# Fitting an antibody to a pyocin domain surface

The site on this bacterial S-type pyocin domain-containing protein posed a problem of mixed chemistry. Aromatic rings lay among acidic, basic and small polar side chains, so an antibody Fv had to cover hydrophobic surface without stranding charges that water would otherwise satisfy.

Target sequence: MLSSPYGETNAKGKYSGRDYNSDKAGGPIQDLDWKTATIDREGVDKVKLHTGRFGESAENVVMIDRLEKILKGELQPTDTDKRFYTHEIRELERYRAVGVLDGVSPDDDGVTWNNTHTATLEDYKLSSDRSLLYTPEALKAGDE

Starting Fv: VH: QVQLVESGPGRVKPSQTLSLTCTVSGDKSGLKMVQYNWIRQPAGKELEWIGRITDSESTKYNPSLKSRVTISVDRSKNEFSLTLNSVTAADTAVYFCGRFEIVYHRDYWGQGTLVTVSS VL: AIQMTQSPSTLSASVGDRVTITCRASQDILNLLAWYQQKPGKAPKLLIYDVDMLQSGVPTRFSGSGSGTEFTLTISSLQPDDFASYYCQQRFDGITFGRGTKVEIK

The two are predicted to dock like this:
Amino acid sequence: MLSSPYGETNAKGKYSGRDYNSDKAGGPIQDLDWKTATIDREGVDKVKLHTGRFGESAENVVMIDRLEKILKGELQPTDTDKRFYTHEIRELERYRAVGVLDGVSPDDDGVTWNNTHTATLEDYKLSSDRSLLYTPEALKAGDE
Amino acid sequence: QVQLVESGPGRVKPSQTLSLTCTVSGDKSGLKMVQYNWIRQPAGKELEWIGRITDSESTKYNPSLKSRVTISVDRSKNEFSLTLNSVTAADTAVYFCGRFEIVYHRDYWGQGTLVTVSS
Amino acid sequence: AIQMTQSPSTLSASVGDRVTITCRASQDILNLLAWYQQKPGKAPKLLIYDVDMLQSGVPTRFSGSGSGTEFTLTISSLQPDDFASYYCQQRFDGITFGRGTKVEIK
């Protein structure tokens, strides 16, 4: 167990390279596939619920706008949209599993986020490259 | 766009208390996982972290300064502050405030303010 | 406290040169290592976080590598805008900066 700004860690993500605490990640790593995602109203509402707990970010506003357009048939989903969608929903499931109430952001300097985020990347065998979860436009919006 | 501005006296007498305020403007994000830092740099020397405070008022301080430092936040004014007691000439530096994001890794720094400790 | 040993302290280089700056931590910092650029009279600017993650808007000629206790910042082809001081920073336990590397025109 090693100390970090994200609290105690006991594992390193094989695909993400991130250090985290596997005992506080909301369960074991699973073998999930983002390619099979079907984007629907229930899932987009879960994405909004989970991203909203962190406050409004320009990146997430752009990605959520894309998801809304996909629901209306105004935009075709890309691989990035599917990865973002499944990631946020799976991370919400892990938050619930560690006992965090919906909409709550724990006051723990990112401990819960780091553990659940890292495990979620590992569930889908993703690196920590932000371009896997965000379009170039979303990333640019975050910079402004 | 997020902007940080340090304010406070430019000169403090030895043994007195240095007080600085950082005003945060343009933060439309509402992000929760950010840390508000104070960093200083004496002329021609390395950067020295002083400490940080979170929105929940959780603090962490540089052990070498901890006995003299207090960092606080006033959310109603979008400000956070530094108090450094019992200053000496060694505390003369440019003082920066910083807003560091945990998730999105954006750092916002003030321009810095020179504080001179002299009689 | 974690010490960050940065070398060289000063580096003379020409435009187009490959520049390498090293940083060693006194203990394992679990890849919680950042690189900053600072120009005179300005606040530091974050270039790289988590060893090798390039900050948005930073040119791709900047790259980072390393793990555990030894880390490297590389500028693949030095540009006029890159003459500055560079600092490594650990975020494992509090924050500690390296002493800096001044990259000067040859």
């Amino acid at each position: 167990m090693l100390s970090s700004p994200y609290g105690e860690t006991n594992a390193k993500g094989k695909y993400s390279g991130r250090d985290y605490n596997s005992d506080k990640a909301g369960g074991p790593i699973q073998d999930l596939d983002w390619k099979t995602a079907t984007i629907d109203r229930e899932g987009v509402d879960k994405v909004k619920l989970h991203t909203g707990r962190f406050g409004e970010s320009a990146e997430n506003v752009v990605m959520i706008d894309r998801l809304e357009k996909i629901l209306k048939g105004e935009l075709q989903p890309t691989d990035t949209d599917k990865r973002f969608y499944t990631h946020e929903i799976r991370e919400l499931e892990r938050y619930r599993a560690v006992g965090v109430l919906d909409g709550v952001s724990p006051d723990d300097d990112g401990v819960t986020w780091n553990n659940t985020h890292t495990a979620t990347l590992e569930d889908y065998k993703l690196s920590s490259d932000r371009s896997l979860l965000y379009t170039p436009e979303a990333l640019k919006a975050g910079d402004e | 766009q997020v902007q940080l501005v340090e304010s406070g006296p430019g000169r403090v007498k030895p043994s007195q208390t240095l007080s600085l305020t950082c005003t945060v403007s343009g933060d439309k994000s509402g992000l929760k996982m950010v840390q508000y830092n104070w960093i200083r740099q004496p002329a021609g020397k390395e950067l020295e972290w002083i400490g940080r405070i979170t929105d929940s008022e959780s603090t962490k301080y540089n052990p070498s300064l901890k006995s003299r430092v207090t960092i606080s936040v006033d959310r109603s004014k979008n400000e956070f502050s530094l108090t450094l007691n019992s200053v000496t000439a060694a505390d003369t530096a440019v003082y920066f405030c910083g807003r560091f994001e945990i998730v999105y890794h954006r750092d916002y720094w003030g321009q810095g303010t020179l504080v001179t400790v002299s009689s | 406290a974690i010490q960050m040993t940065q070398s060289p302290s000063t580096l003379s280089a020409s435009v187009g040169d490959r520049v390498t700056i090293t940083c060693r931590a006194s203990q394992d910092i679990l890849n919680l290592l950042a690189w900053y650029q600072q120009k005179p009279g300005k606040a530091p600017k974050l270039l790289i976080y988590d060893v090798d993650m390039l900050q948005s808007g930073v040119p791709t000629r900047f790259s980072g590598s390393g793990s555990g206790t030894e880390f490297t910042l590389t500028i693949s082809s030095l540009q006029p805008d890159d003459f500055a001081s560079y600092y490594c920073q650990q975020r494992f336990d509090g924050i500690t900066f390296g002493r800096g590397t001044k990259v000067e025109i040859k």

All structures and binding effects were predicted by computer, and none was measured. The prefixes H: and L: mark the binder's heavy and light chains, and unprefixed residues belong to the target. Numbering runs sequentially along each chain. Each variant was built on the working design, the best so far, and compared with it.

## 1. A lysine in CDR-H1

The H:p.Lys32Tyr variant was predicted to bind far more weakly than the starting design. The lysine had rested against Phe54 and Ser105, its backbone hydrogen-bonded to that of Phe54. With tyrosine, no reliable complex emerged. A broad, rigid ring may have fitted poorly where a slender chain had lain. The swap was dropped.

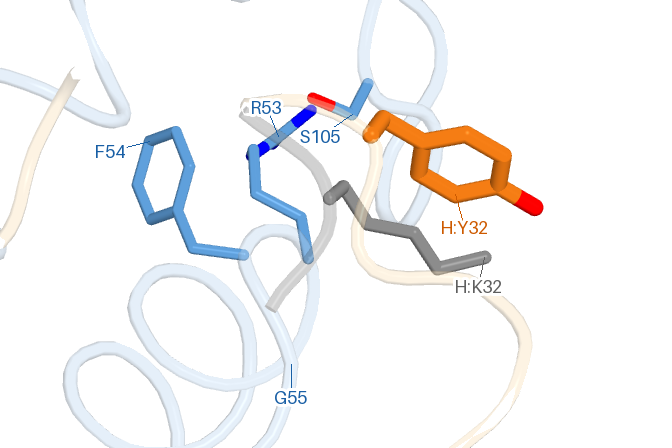
H:p.Lys32Tyr near Arg53, Phe54, Gly55 and Ser105, with the old side chain gray, the new one orange and target residues blue. These views use one predicted model apiece and draw its polar contacts as dashes; the text follows the consensus of the predictions, so the two can differ.

## 2. A methionine in CDR-L2

When L:p.Met53Asp was applied, predicted binding went down. The methionine had only grazed Ser128 and Asp129, and the variant could not be placed with confidence. Repulsion from Asp129 was conceivable, but such faint contacts established no cause. The starting design stayed.

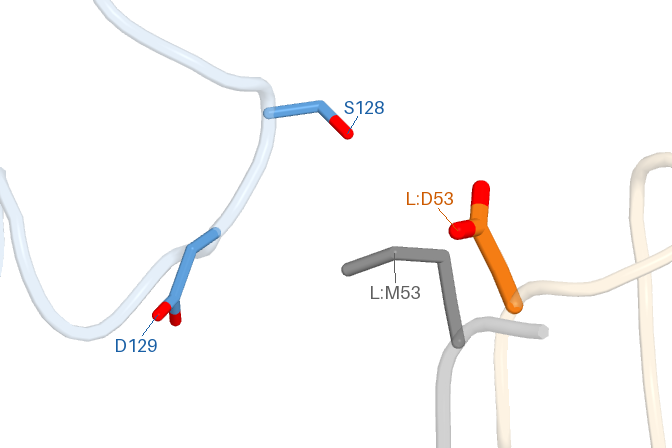
L:p.Met53Asp beside Ser128 and Asp129.

## 3. A light-chain framework tyrosine

The effect of L:p.Tyr49Lys on predicted binding was detrimental. The tyrosine had brushed Arg130, and the lysine variant gave no dependable binding geometry. A positive charge beside that arginine may have been unwelcome. Tyrosine was retained.

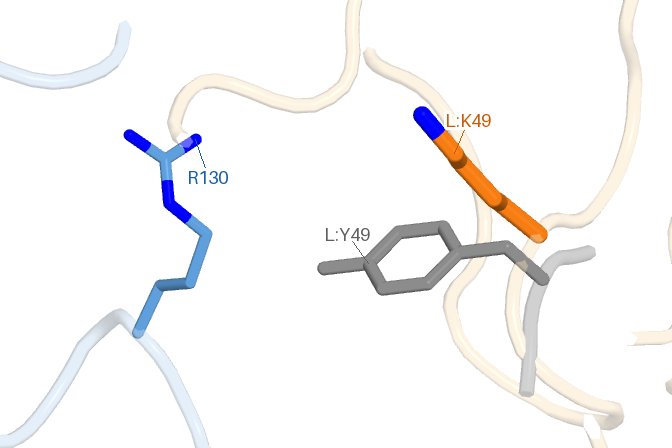
L:p.Tyr49Lys beside Arg130.

## 4. Swaps across both chains

The variant combining H:p.Glu57Gly/p.His105Tyr and L:p.Leu32Phe/p.Met53Asp was predicted to bind tighter and became the working design. In CDR-L1, L:Leu32 had touched only Pro5, whereas the larger phenylalanine spanned Ser4, Pro5 and Tyr6. In CDR-H3, H:Tyr105 lightly reached Tyr6, Arg18 and Trp113, where histidine had made no lasting contact. Neither H:Gly57 nor L:Asp53 engaged the target steadily.

Broader aromatic packing was a plausible explanation, although no swap could be credited individually. L:Asp53, unfavorable alone, was carried forward in this company.

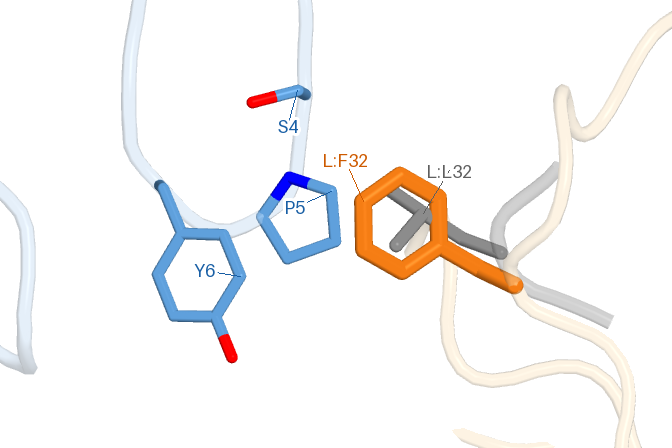
L:p.Leu32Phe against Ser4, Pro5 and Tyr6.

## 5. An arginine in CDR-H3

With H:p.Arg106Ser, computed binding fell sharply. The arginine had formed a salt bridge with Glu59, and both packed against Gly142 and hydrogen-bonded to its backbone. Short, neutral serine could offer neither the reach nor the charge, which probably explained why no credible complex was found. Arginine stayed.

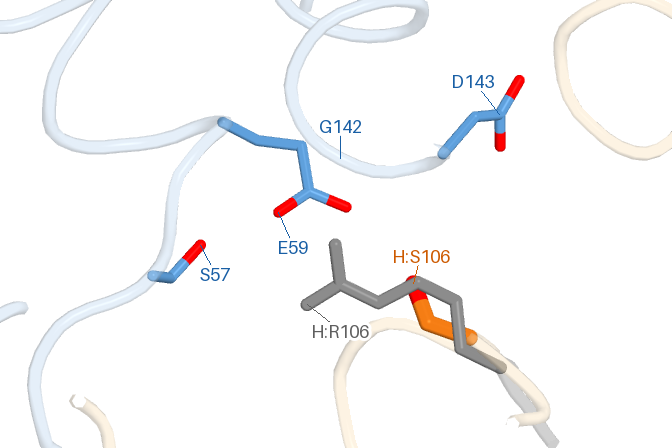
H:p.Arg106Ser near Ser57, Glu59, Gly142 and Asp143.

## 6. A valine in CDR-H3

The effect of H:p.Val103Met on predicted binding was favorable. Valine had reached Trp113 alone, while methionine lay against both Trp113 and Phe54. Its longer, flexible chain and polarizable sulfur seemed well suited to two aromatic rings. Neighboring H:Tyr104 also gained a hydrogen bond to Tyr134. This became the working design.

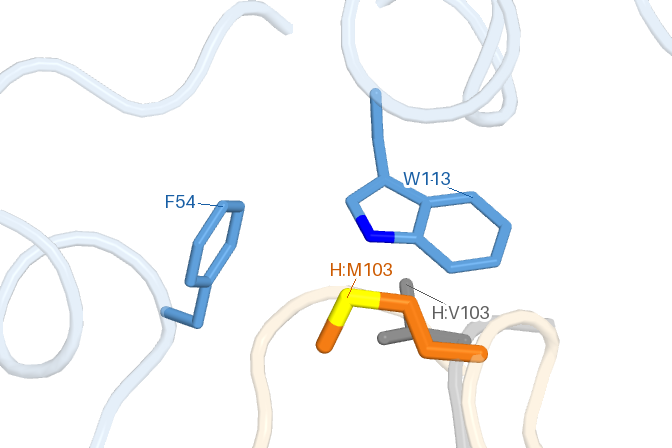
H:p.Val103Met against Phe54 and Trp113.

## 7. Reversions with light-chain swaps

The variant carrying H:p.Met103Val/p.Tyr105His and L:p.Asp53Glu/p.Phe92Tyr was predicted to bind more weakly and was set aside. H:Val103 gave up Phe54, and H:His105 lost the hydrogen bond that the tyrosine had by then formed with Arg18. In CDR-L3, L:Tyr92 kept Ser4 but lost Ser3, while L:Glu53 skimmed Ser128 as aspartate had. Variant 6 made the return to valine a likely contributor, but the other costs could not be separated.

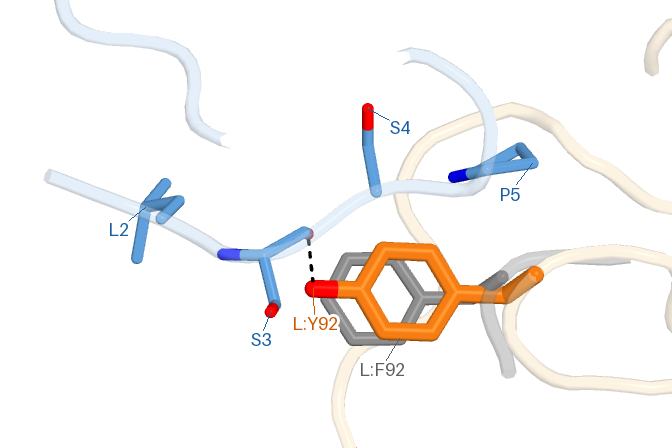
L:p.Phe92Tyr beside Leu2, Ser3, Ser4 and Pro5.

## 8. Isoleucine in CDR-H3

When H:p.Met103Ile was applied, modelled binding went down. Isoleucine still touched Phe54 and Trp113, while H:Tyr104 exchanged its hydrogen bond to Tyr134 for packing against Ser57. Isoleucine, like valine, branches close to the backbone, so unbranched methionine may have settled between the rings more comfortably than either. Methionine was kept.

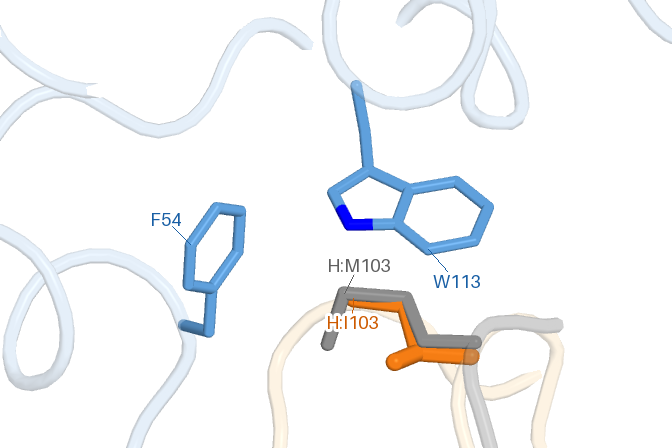
H:p.Met103Ile against Phe54 and Trp113.

## 9. A serine in CDR-H1

The effect of H:p.Ser29Lys on predicted binding was essentially neutral. Serine had grazed Gly55 and Glu56. Lysine lay along Glu56 and Ser57 but formed no salt bridge, and H:Tyr104 traded its bond to Tyr134 for contact with Trp113. Extra contact evidently did not guarantee a gain, and the working design was unchanged.

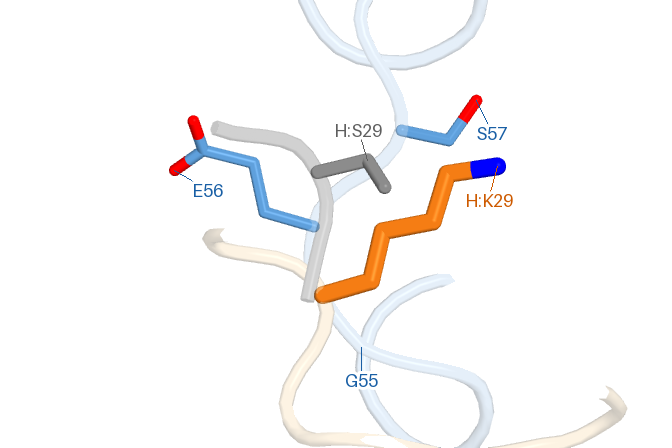
H:p.Ser29Lys near Gly55, Glu56 and Ser57.

## 10. An aspartate in CDR-H3

The H:p.Asp107Glu variant was predicted to bind tighter and became the working design. Neither acid made steady contact with the target. Nearby, H:Tyr104 released Tyr134, hydrogen-bonded to Ser57 and packed against Ser57 and Glu59. The extra methylene may have acted indirectly through loop shape, but the contacts left the cause uncertain.

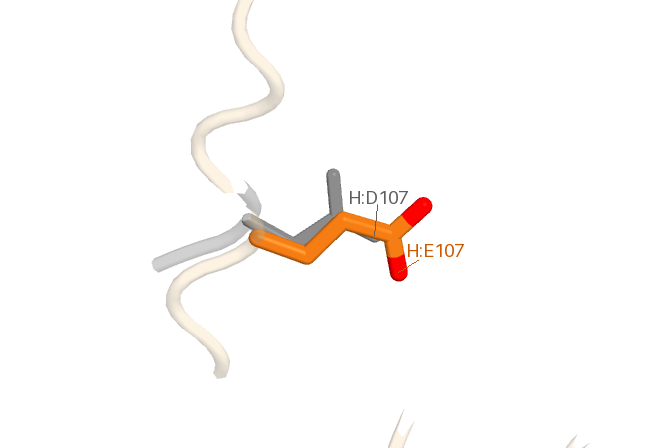
H:p.Asp107Glu, with no target residue close enough to be drawn.

## 11. CDR-H3 and the light chain

With H:p.Ile102Leu and L:p.Leu30Ile/p.Tyr49Gln/p.Arg91Phe, predicted binding declined. H:Leu102 kept Asp109 and gained a backbone hydrogen bond to Tyr6, but lost isoleucine's packing against Trp113. L:Ile30 loosened its contact with Asp19, and L:Gln49 no longer brushed Arg130. L:Phe91 met Pro5 more fully than arginine had, and H:Tyr105 gained a hydrogen bond to Tyr6. The losses perhaps outweighed these additions, though no single swap could be blamed. None was kept.

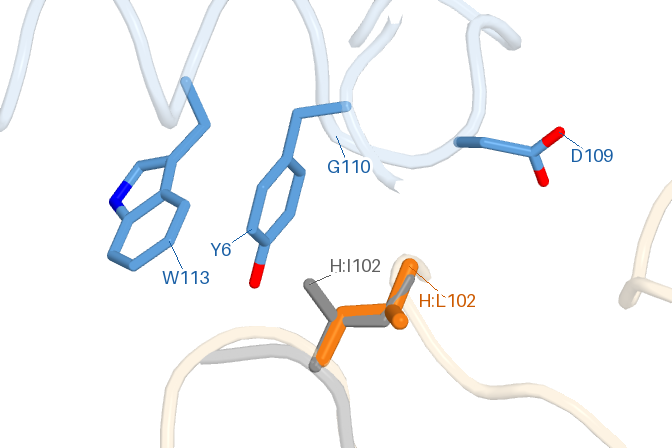
H:p.Ile102Leu among Tyr6, Asp109, Gly110 and Trp113.

## 12. Glycine and proline in CDR-H3

The effect of H:p.Glu101Gly/p.Tyr104Pro on predicted binding was favorable, and the pair entered the working design. H:Tyr104 had hydrogen-bonded to Ser57 and Asn60 and packed against Ser57, Glu59 and Arg130, whereas proline merely grazed Tyr6. H:101 had no steady contact before or after.

Elsewhere, H:Ile102 gained a backbone hydrogen bond to Tyr6, H:Tyr105 settled against Arg130, and H:Lys28 met Glu56. H:Lys32 left Phe54, and H:Arg52 lost its salt bridge with Asp109. Glycine permits unusual backbone angles and proline restricts them, so together they may have reshaped the loop. Counting lost contacts would not have explained this result.

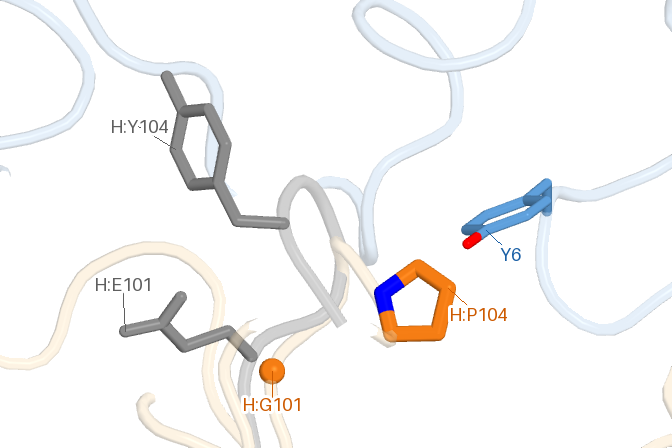
H:p.Glu101Gly/p.Tyr104Pro near Tyr6, with the old binder laid onto the new pose.

## 13. Proline in CDR-H1

The H:p.Lys28Pro variant and the working design were predicted to bind about equally. Proline packed against Glu56 as lysine had, suggesting that the positive charge contributed little there. L:Phe92 lost contact with Pro5. The swap was not adopted.

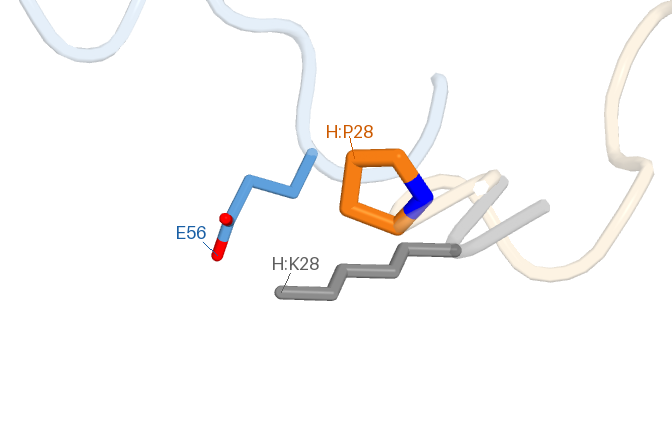
H:p.Lys28Pro beside Glu56.

## 14. Swaps in three loops

When H:p.Lys32Val/p.Tyr105Trp/p.Tyr108Gly and L:p.Leu30Gln were applied, computed binding stayed roughly flat. H:Val32 touched Phe54 instead of Ser105, and H:Trp105 added Trp113 while keeping Arg130. H:Gly108 gave up tyrosine's contact with Glu144, and L:Gln30 exchanged packing against Asp19 for a hydrogen bond to the Ser3 backbone. Gains and losses may have cancelled. The working design stayed.

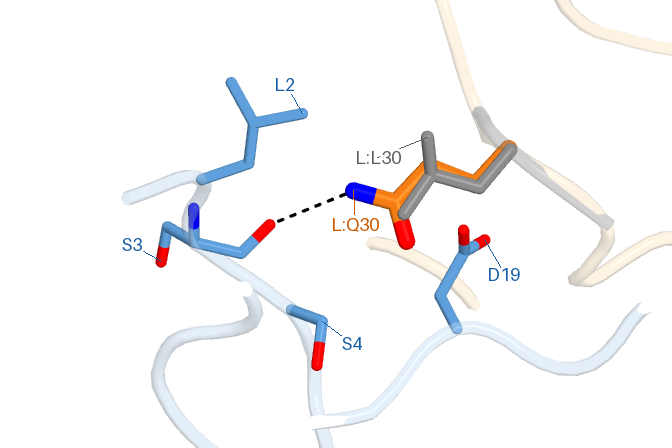
L:p.Leu30Gln near Leu2, Ser3, Ser4 and Asp19.

## 15. Aromatics in CDR-H3 and CDR-L3

The effect of H:p.Tyr105Ala with L:p.Phe92Trp on predicted binding was strongly detrimental. H:Ala105 scarcely reached Arg130, while L:Trp92 covered Ser3, Ser4 and Pro5 as phenylalanine had. H:Arg106 lost its hydrogen bond to Ser57 and came close to the like-charged Arg130, and L:Ser56 lost its bond to the Leu139 backbone. Removing the tyrosine ring may have allowed that repulsive approach, but the bulkier tryptophan could also have contributed. Both swaps were dropped.

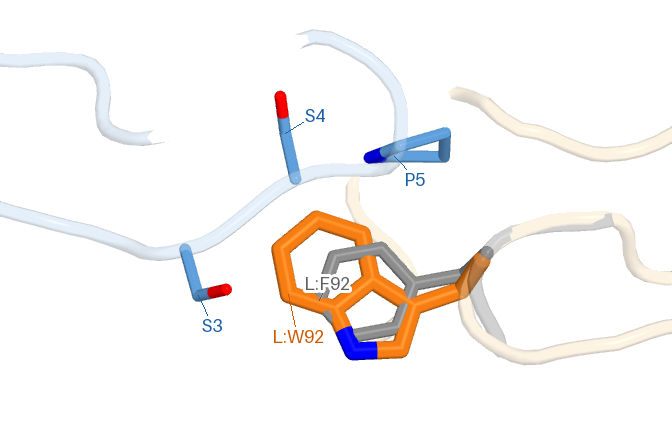
L:p.Phe92Trp against Ser3, Ser4 and Pro5.

## What the target asked of a binder

The best design was variant 12, predicted to bind far better than the start, with a confidently modelled interface. It carried H:p.Glu57Gly/p.Glu101Gly/p.Val103Met/p.Tyr104Pro/p.His105Tyr/p.Asp107Glu and L:p.Leu32Phe/p.Met53Asp.

Final Fv: VH: QVQLVESGPGRVKPSQTLSLTCTVSGDKSGLKMVQYNWIRQPAGKELEWIGRITDSGSTKYNPSLKSRVTISVDRSKNEFSLTLNSVTAADTAVYFCGRFGIMPYREYWGQGTLVTVSS VL: AIQMTQSPSTLSASVGDRVTITCRASQDILNFLAWYQQKPGKAPKLLIYDVDDLQSGVPTRFSGSGSGTEFTLTISSLQPDDFASYYCQQRFDGITFGRGTKVEIK

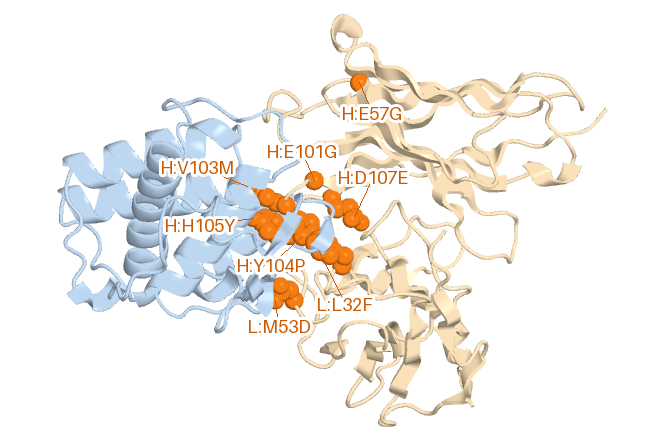
The final complex, with the target pale blue, the binder pale orange and side chains differing from the start shown as orange spheres.

The predictions favored nonpolar cover for two patches. Phe54 and Trp113 were met by H:Met33 and H:Met103, with methionine preferred over branched residues at H:103. The stretch from Ser3 to Tyr6 was covered by L:Phe32 and L:Phe92, although neither ring was tested alone. Within CDR-H3, the predictions favored a large aromatic at H:105 against Arg130, glutamate at H:107, and H:Gly101 paired with H:Pro104.

Polar partners completed the modelled interface. H:Arg106, first paired with Glu59, ended up hydrogen-bonded to Ser57. L:Asp50 formed a salt bridge with Arg18, and hydrogen bonds joined L:Asn31 to Gly17, L:Asp53 to Ser128, and L:Ser56 to Leu139 and Asp143. One like-charge pairing remained, between H:Asp55 and the target's Asp107.

The swaps tried at H:28 and H:29 made little predicted difference. The predictions argued against tyrosine at H:32, serine at H:106, lysine at L:49 near Arg130, and alanine at H:105 combined with tryptophan at L:92.